# Designing a minibinder against an Actinomycetes N-acetyltransferase

Our target was an N-acetyltransferase from Actinomycetes.

Target sequence: MTDDNRTNDPAANGDRDRDENETPVRDDNRAIPGDREIEVRDELENNRFALVVDEEYAGFAYYEKFTGMRDFTHTEIEGAFEGQGLSKILIKEALDQAIIAGDEIVATCPAVRRFIRKNPEYRDRVRVNE

Starting minibinder: QTAAERSRENLFEVQLFMLQAQREMRRNGETDIEPAVREAQELVAELERRGIDLDAARQARIANEGAPVRTQYFAVLEALRRLRDQ

In silico complex, binder last:
């Protein structure tokens, strides 16, 4: 990752090395089609939460941040990833991380407002901006 | 209602107003406000660190309710300046 500027280090080719002196037989670990690794990262330097699917950016939840407060302003899912329920994952995780960070939450973004209406357990944690 | 809870609510209300006002002014093409926006953000951060209640800034907005949003915004900014200097 750029965190590491983890360029393709030739020495890193062994990150899955097995001990050849043992019987390292494991069941075939083929990736299941449609099985995806999903992560939501808080990218503070860009004022956004990034949805990452299999190491690709799939969407963003943008915010404006003030002392002790975040206002979610715009949410987008990249066209190739639309229609897969990913916006709900992105928004839920973004709200959860902002709450854990101790921020008061404002929801200007229509998608975030819809999410809160459908998930009322967030109502006491999020101050909706009409 | 505790003093700490009231102070937290006053902080939130002032910040929310400022956010909404800044967006409206930018939407209207008032780009000359950006130095004031930076100053206001810095003042709020400083006052919060000092534990100073923003009720006076909240009251400045209320006192100007009905005026153009720009008038309300600068009244709040002036109140923040006074709070810093107390």
């Amino acid at each position: 990752m750029t965190d590491d500027n983890r360029t393709n280090d030739p020495a890193a080719n062994g990150d899955r090395d097995r001990d050849e002196n043992e019987t390292p037989v494991r069941d075939d670990n083929r990736a299941i089609p449609g099985d995806r690794e999903i992560e939501v990262r808080d990218e503070l330097e860009n004022n956004r939460f990034a949805l990452v699917v299999d190491e690709e950016y799939a969407g963003f939840a943008y915010y404006e941040k003030f002392t002790g407060m975040r206002d979610f302003t715009h949410t987008e899912i990249e066209g190739a990833f639309e229609g897969q329920g990913l916006s709900k994952i992105l928004i839920k995780e973004a709200l959860d991380q902002a709450i854990i960070a101790g921020d008061e939450i404002v929801a200007t973004c229509p998608a975030v407002r819809r999410f809160i209406r459908k998930n009322p357990e967030y109502r006491d944690r999020v101050r909706v901006n009409e | 209602q505790t003093a700490a809870e009231r102070s937290r609510e006053n902080l939130f209300e002032v910040q929310l107003f400022m956010l909404q006002a800044q967006r409206e002014m930018r939407r209207n093409g008032e780009t000359d406000i950006e130095p004031a926006v930076r100053e206001a953000q810095e003042l709020v951060a400083e006052l919060e660190r000092r534990g100073i209640d923003l009720d006076a800034a909240r009251q400045a907005r209320i006192a100007n309710e009905g005026a153009p949003v720009r008038t309300q915004y600068f009244a709040v900014l002036e109140a923040l300046r006074r709070l810093r200097d107390q």

Every structure and outcome here was computed, with predicted complexes judged at their interface and nothing measured.

## Q20->Y

Our first candidate carried Q20->Y, in the binder's first helix. The starting design had no reliable pose, so Q20 had no known partners. The variant was predicted to be a worse binder than the start. Its placement was also uncertain, leaving no contacts to explain why.

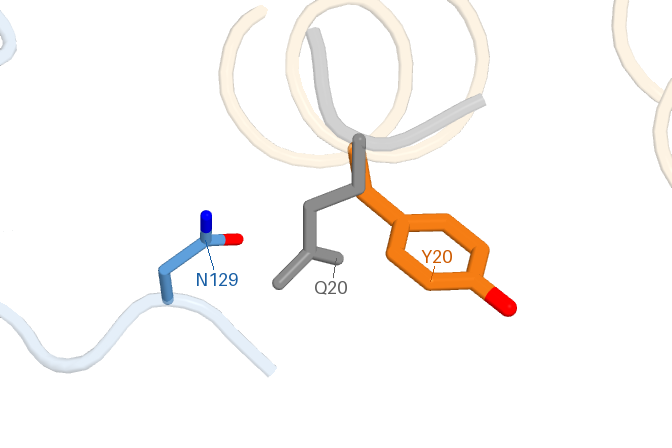
Q20->Y near target N129, with the old side chain gray, the new one orange and target residues blue. In every panel, a dashed line is a polar contact in that particular model; the text counts only contacts that most of the models share.

## A45->R

A45->R put a long, positive side chain on helix 2, where alanine had no established contacts. The modelled complex was likely looser than with the working design, still our starting sequence. No dependable pose emerged.

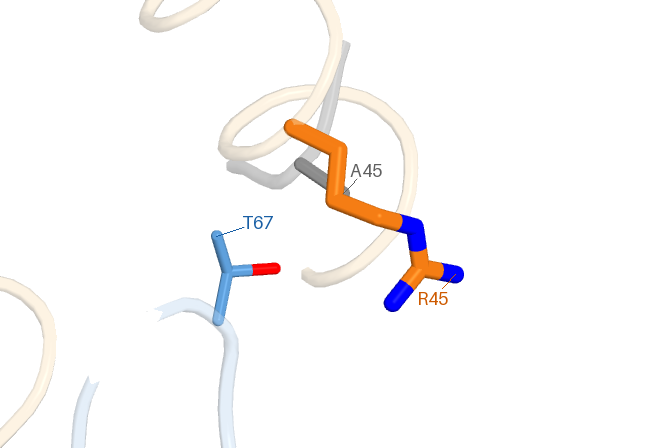
A45->R beside target T67.

## L19->P

Back on helix 1, L19->P replaced a leucine whose partners were unknown. Predicted affinity decreased, and the binder remained unplaced. Proline lacks the backbone NH that a helix uses for hydrogen bonding, so it may have distorted the fold.

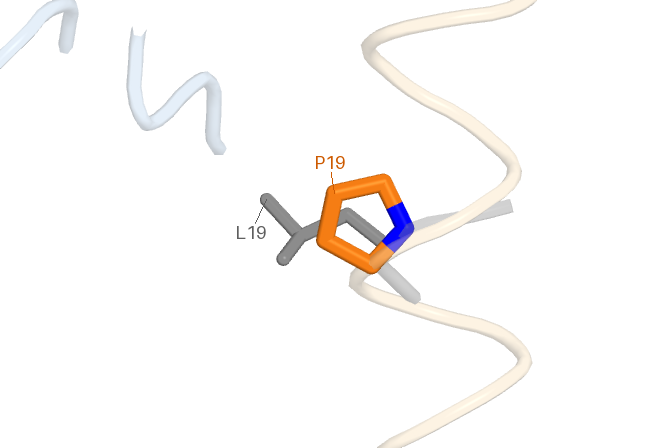
L19->P, with the old binder overlaid on the new pose and no target residue near enough to draw.

## Q22->F

Q22->F swapped another unplaced helix 1 residue for an aromatic ring. In the prediction, this looked like a worse binder than the working design. Again, there was no trustworthy pose to interpret.

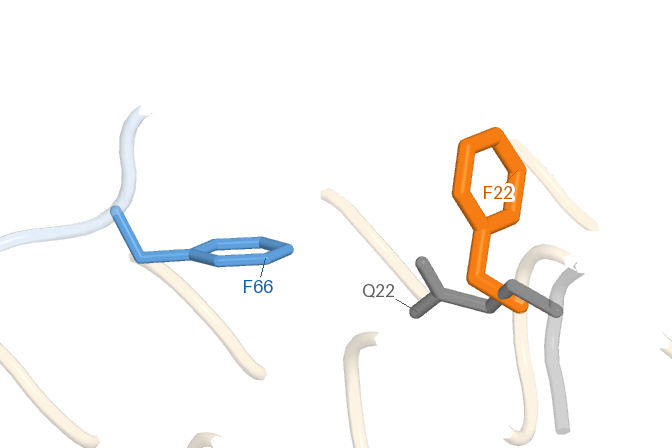
Q22->F beside target F66.

## R23->L

Next door, R23->L removed a positive charge with no assigned partner. This variant was computed to bind the target less well than the working design. With both poses uncertain, the cause stayed open.

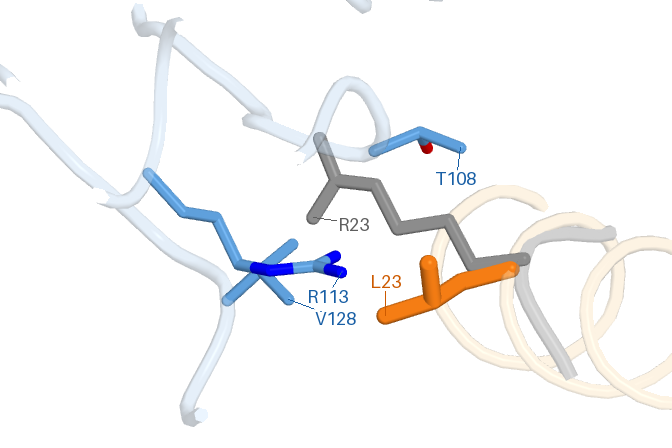
R23->L, with the old binder overlaid on the new pose, near target T108, R113 and V128.

## E9->L + F12->L + Q22->F

E9->L + F12->L + Q22->F changed three helix 1 residues, none with known contacts. The predicted complex was likely looser than with the working design. It had no settled pose, and we could not divide the blame among the replacements.

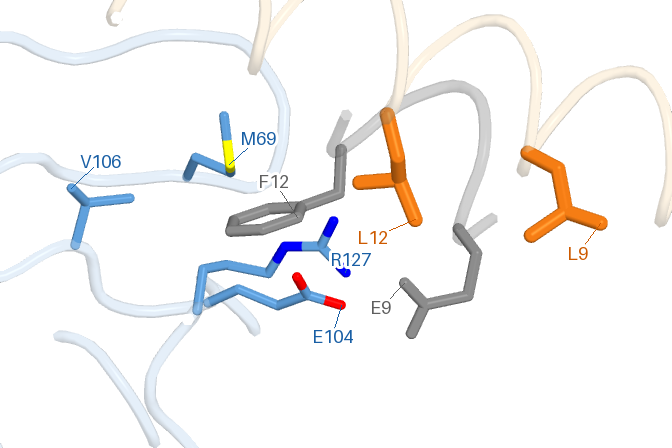
E9->L and F12->L with target M69, E104, V106 and R127.

## Q22->R

Q22->R gave that same unplaced glutamine's position a positive charge. Predicted affinity rose sharply, and this became the working design.

Now we had a credible pose. Binder R22 formed a salt bridge with target E64 and rested against target F66, both on a strand. Arginine offers a charged tip on a long, partly nonpolar stem, and that pairing probably helped settle the binder where glutamine and phenylalanine had not.

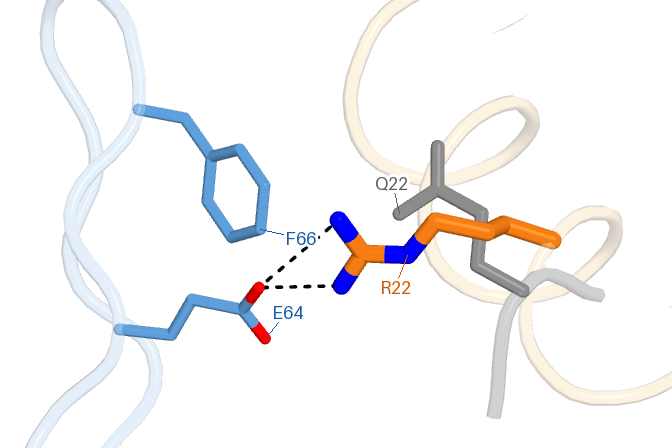
Q22->R with target E64 and F66.

## L11->E

Binder L11, on helix 1, only grazed target T67. With L11->E, the candidate looked like a far worse binder in the model, and the pose became unreliable. So faint a contact hardly explained this; perhaps leucine supported the binder's own fold, or a negative charge was unwelcome there.

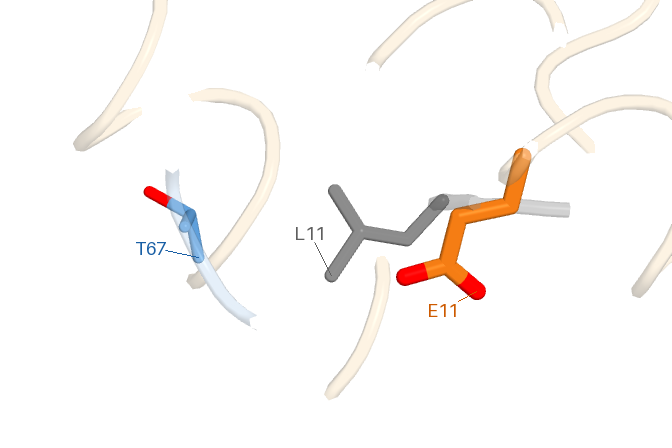
L11->E beside target T67.

## Q15->K

Q15->K replaced a helix 1 glutamine that lay against target T67 and M69 and hydrogen-bonded to the T67 backbone. The variant was a better predicted binder than the working design, and we carried it forward.

K15 kept the hydrogen bond and packed against target F66 and M69. Binder M18 also reached F66, and binder L19 gained target E64 and K65. The R22 salt bridge disappeared, as did binder E48's contact with target T67. Lysine's flexible chain may have let the helix sit more snugly along the strand.

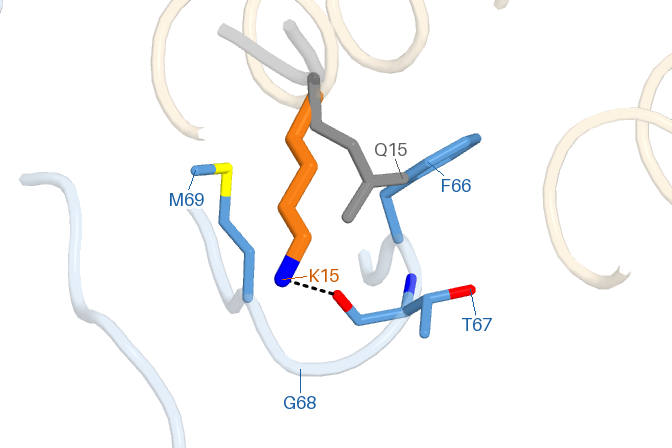
Q15->K with target F66, T67, G68 and M69.

## Q41->E + T71->E + Y73->F

Next came Q41->E + T71->E + Y73->F. Binder Q41, on helix 2, touched target F66 and made a backbone hydrogen bond to target T67. Binder T71 and Y73, on helix 4, had no steady target contacts. The modelled complex was likely tighter, and all three replacements entered the working design.

E41 packed against both F66 and T67 and hydrogen-bonded to the T67 backbone. Binder V44 gained T67, and binder R22 bonded to the backbone of target K65. The helix 4 positions still made no steady contact. That made E41 the plausible contributor, though no candidate isolated this replacement.

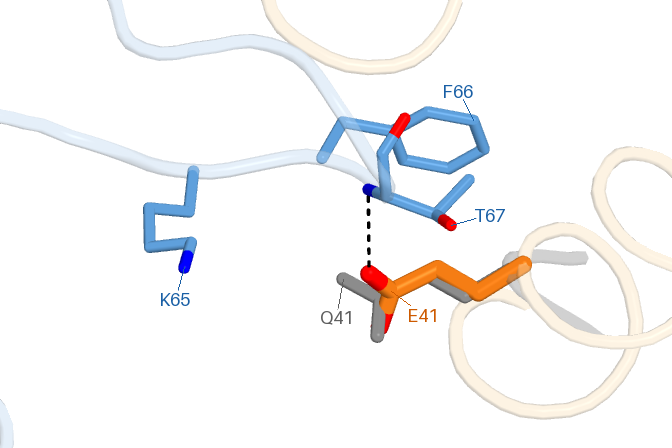
Q41->E with target K65, F66 and T67.

## R22->Q

R22->Q restored the original glutamine where arginine now bonded to the target K65 backbone. Predicted affinity held about level, and we kept R22.

Glutamine made the same hydrogen bond. Notice how context mattered: the arginine that first brought a pose now seemed dispensable, presumably because the later replacements supported the interface.

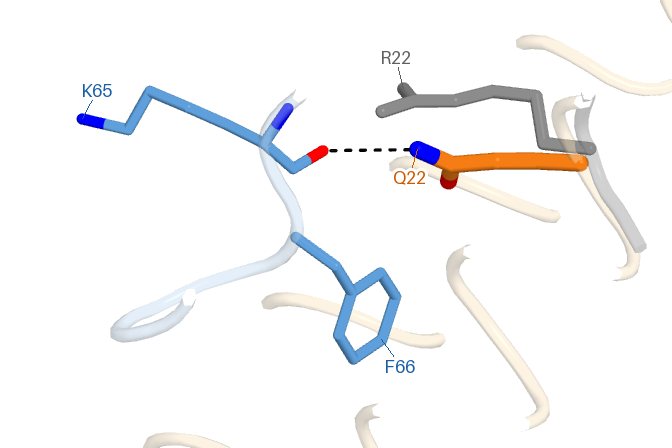
R22->Q with target K65 and F66.

## R23->M

Binder R23 leaned on target E64 and formed salt bridges with target E64 and D71. After R23->M, the candidate looked like a far worse binder in the prediction, with no dependable pose. Methionine offered length without charge, which probably left both acids without their partner.

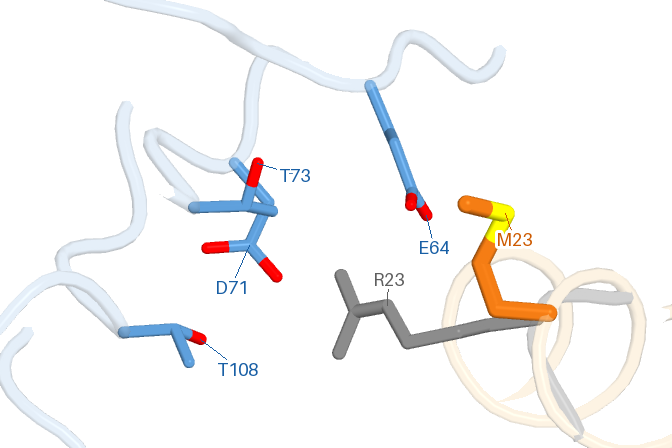
R23->M, overlaid on the earlier pose, with target E64, D71, T73 and T108.

## M18->I

M18->I changed a helix 1 residue that rested on target F66. The variant was predicted to bind far less well than the working design.

I18 still touched F66, and binder Q20 gained a hydrogen bond to target N129. But three binder contacts vanished: L19 with target K65, A40 with target F66, and E41's hydrogen bond to the target T67 backbone. Isoleucine branches close to the backbone and may have nudged both helices out of place.

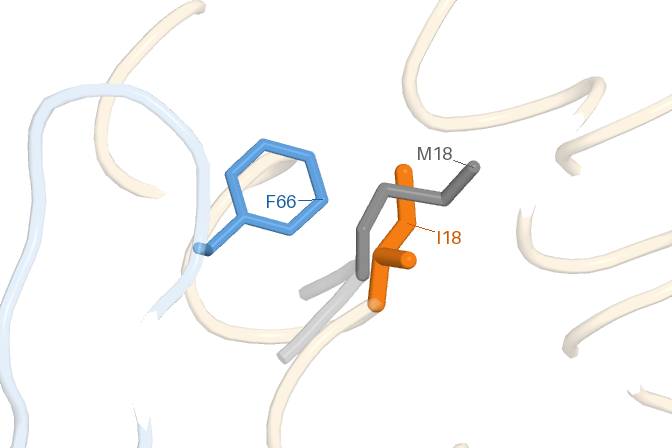
M18->I beside target F66.

## E41->Y

Binder E41 touched target F66 and T67 and bonded to the T67 backbone. With E41->Y, the computed complex was likely much looser.

Tyrosine kept only the F66 contact. Across on helix 1, L16 lost target M69, and L19 lost target K65 and D71. The bulky ring apparently could not reproduce glutamate's fit and shifted the binder.

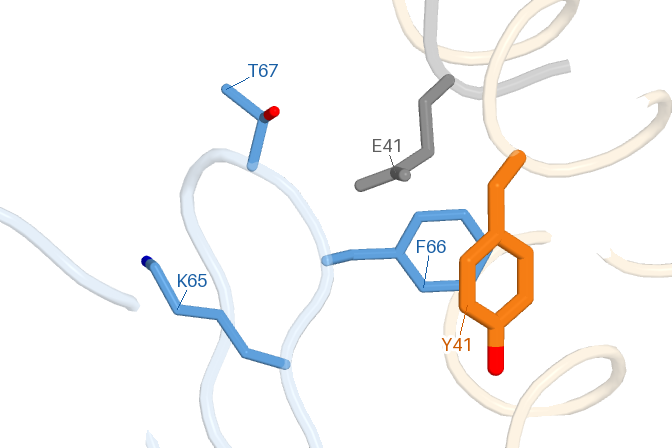
E41->Y with target K65, F66 and T67.

## K15->H

K15->H replaced the lysine that spanned target F66 and M69 and bonded to the target T67 backbone. Predicted affinity fell steeply, and the pose became uncertain. Lysine and glutamine had both made that bond with flexible chains; histidine's stiff ring probably could not follow the same path.

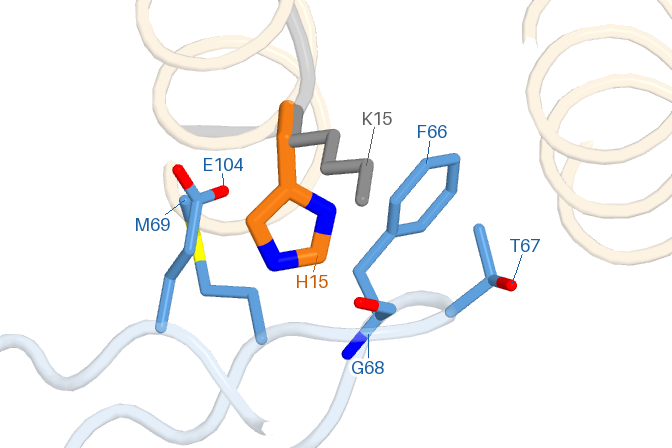
K15->H, overlaid on the earlier pose, with target F66, T67, G68, M69 and E104.

## E41->N

E41->N put a shorter, neutral residue in place of the glutamate contacting target F66 and T67. The model made this look like a far worse binder than the working design.

N41 retained F66 and the backbone hydrogen bond but no longer packed against T67, and binder R22 lost its bond to target K65. The hydrogen bond alone seemed insufficient; glutamate's reach, its charge or both probably mattered.

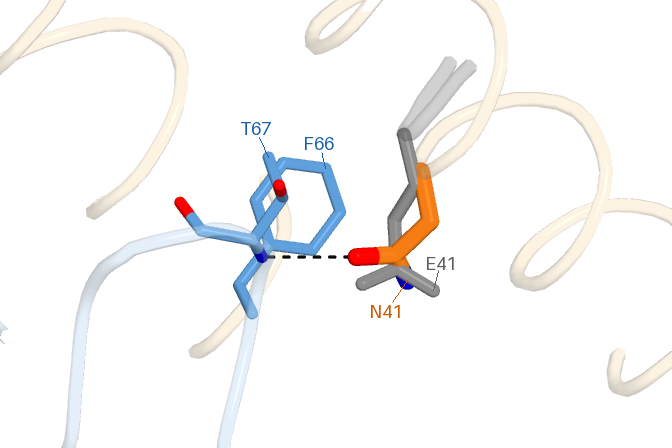
E41->N with target F66 and T67.

## L19->F

Binder L19 sat centrally, touching target E64, K65, F66, M69 and D71. The L19->F variant was a far worse predicted binder than the working design and had no reliable pose. Phenylalanine is also hydrophobic, so the likely problem was a large, flat ring in a space suited to leucine.

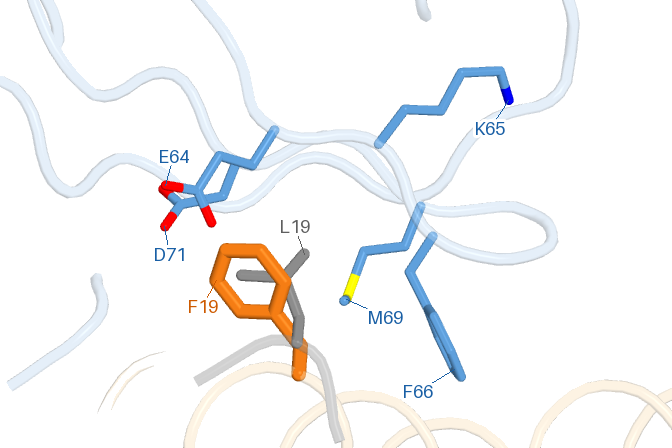
L19->F with target E64, K65, F66, M69 and D71.

## F12->H + K15->R + L19->A

F12->H + K15->R + L19->A altered three contacts along helix 1. Binder F12 lay against target M69, V106 and R127, K15 engaged target F66, T67 and M69, and L19 held the center. The modelled complex was likely much looser, and its pose was uncertain. Lost hydrophobic packing at 12 and 19, or a bulkier tip at 15, could each have contributed.

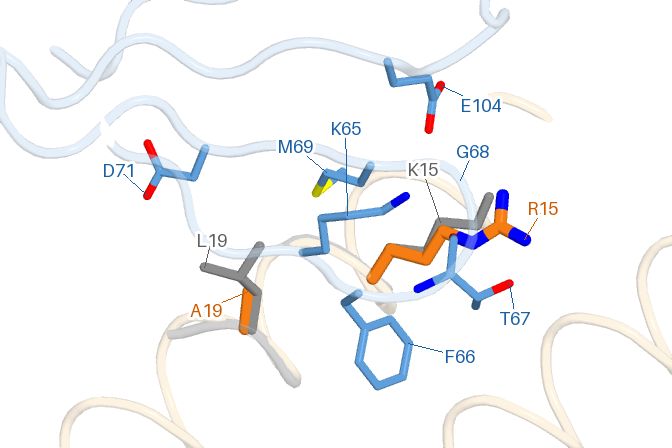
K15->R and L19->A, overlaid on the earlier pose, with target K65, F66, T67, G68, M69, D71 and E104.

## L19->N

L19->N made that central leucine, seated between target E64, F66 and M69, polar at roughly the same size. Predicted affinity dropped sharply, and no credible pose remained. Burying an amide likely cost more than it returned. Taken with phenylalanine, this suggested that the site needed both the right shape and a nonpolar surface.

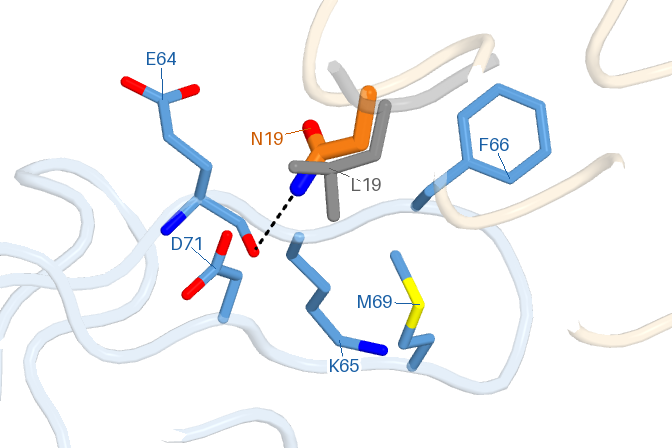
L19->N with target E64, K65, F66, M69 and D71.

## The best design and what the target wanted

The best design carried Q15->K + Q22->R + Q41->E + T71->E + Y73->F. It was predicted to bind far better than the start, with a confidently modelled interface.

Final sequence: QTAAERSRENLFEVKLFMLQARREMRRNGETDIEPAVREAEELVAELERRGIDLDAARQARIANEGAPVREQFFAVLEALRRLRDQ

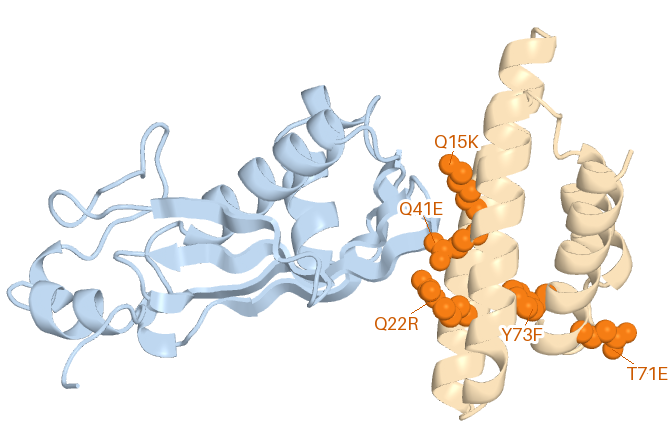
The whole final complex, with the target pale blue, the binder pale orange and side chains changed from the start as orange spheres.

The predictions favored two helices gripping the target from E64 through D71. Hydrophobic binder residues covered target F66 and M69, with leucine preferred at 19 and methionine at 18, supported by F12, L16, A40 and V44. Around them, they favored lysine at binder position 15 and glutamate at 41, both bonding to the target T67 backbone, and a positive residue at 23 facing target E64 and D71. Position 22 accepted arginine or glutamine once the interface was established. Binder E9 paired with target R127, though that contact was never tested alone.

The predictions argued against rings at binder positions 15, 19 and 41, a polar residue at 19, early branching at 18, a shorter neutral residue at 41, an acid at 11, and removing the charge at 23.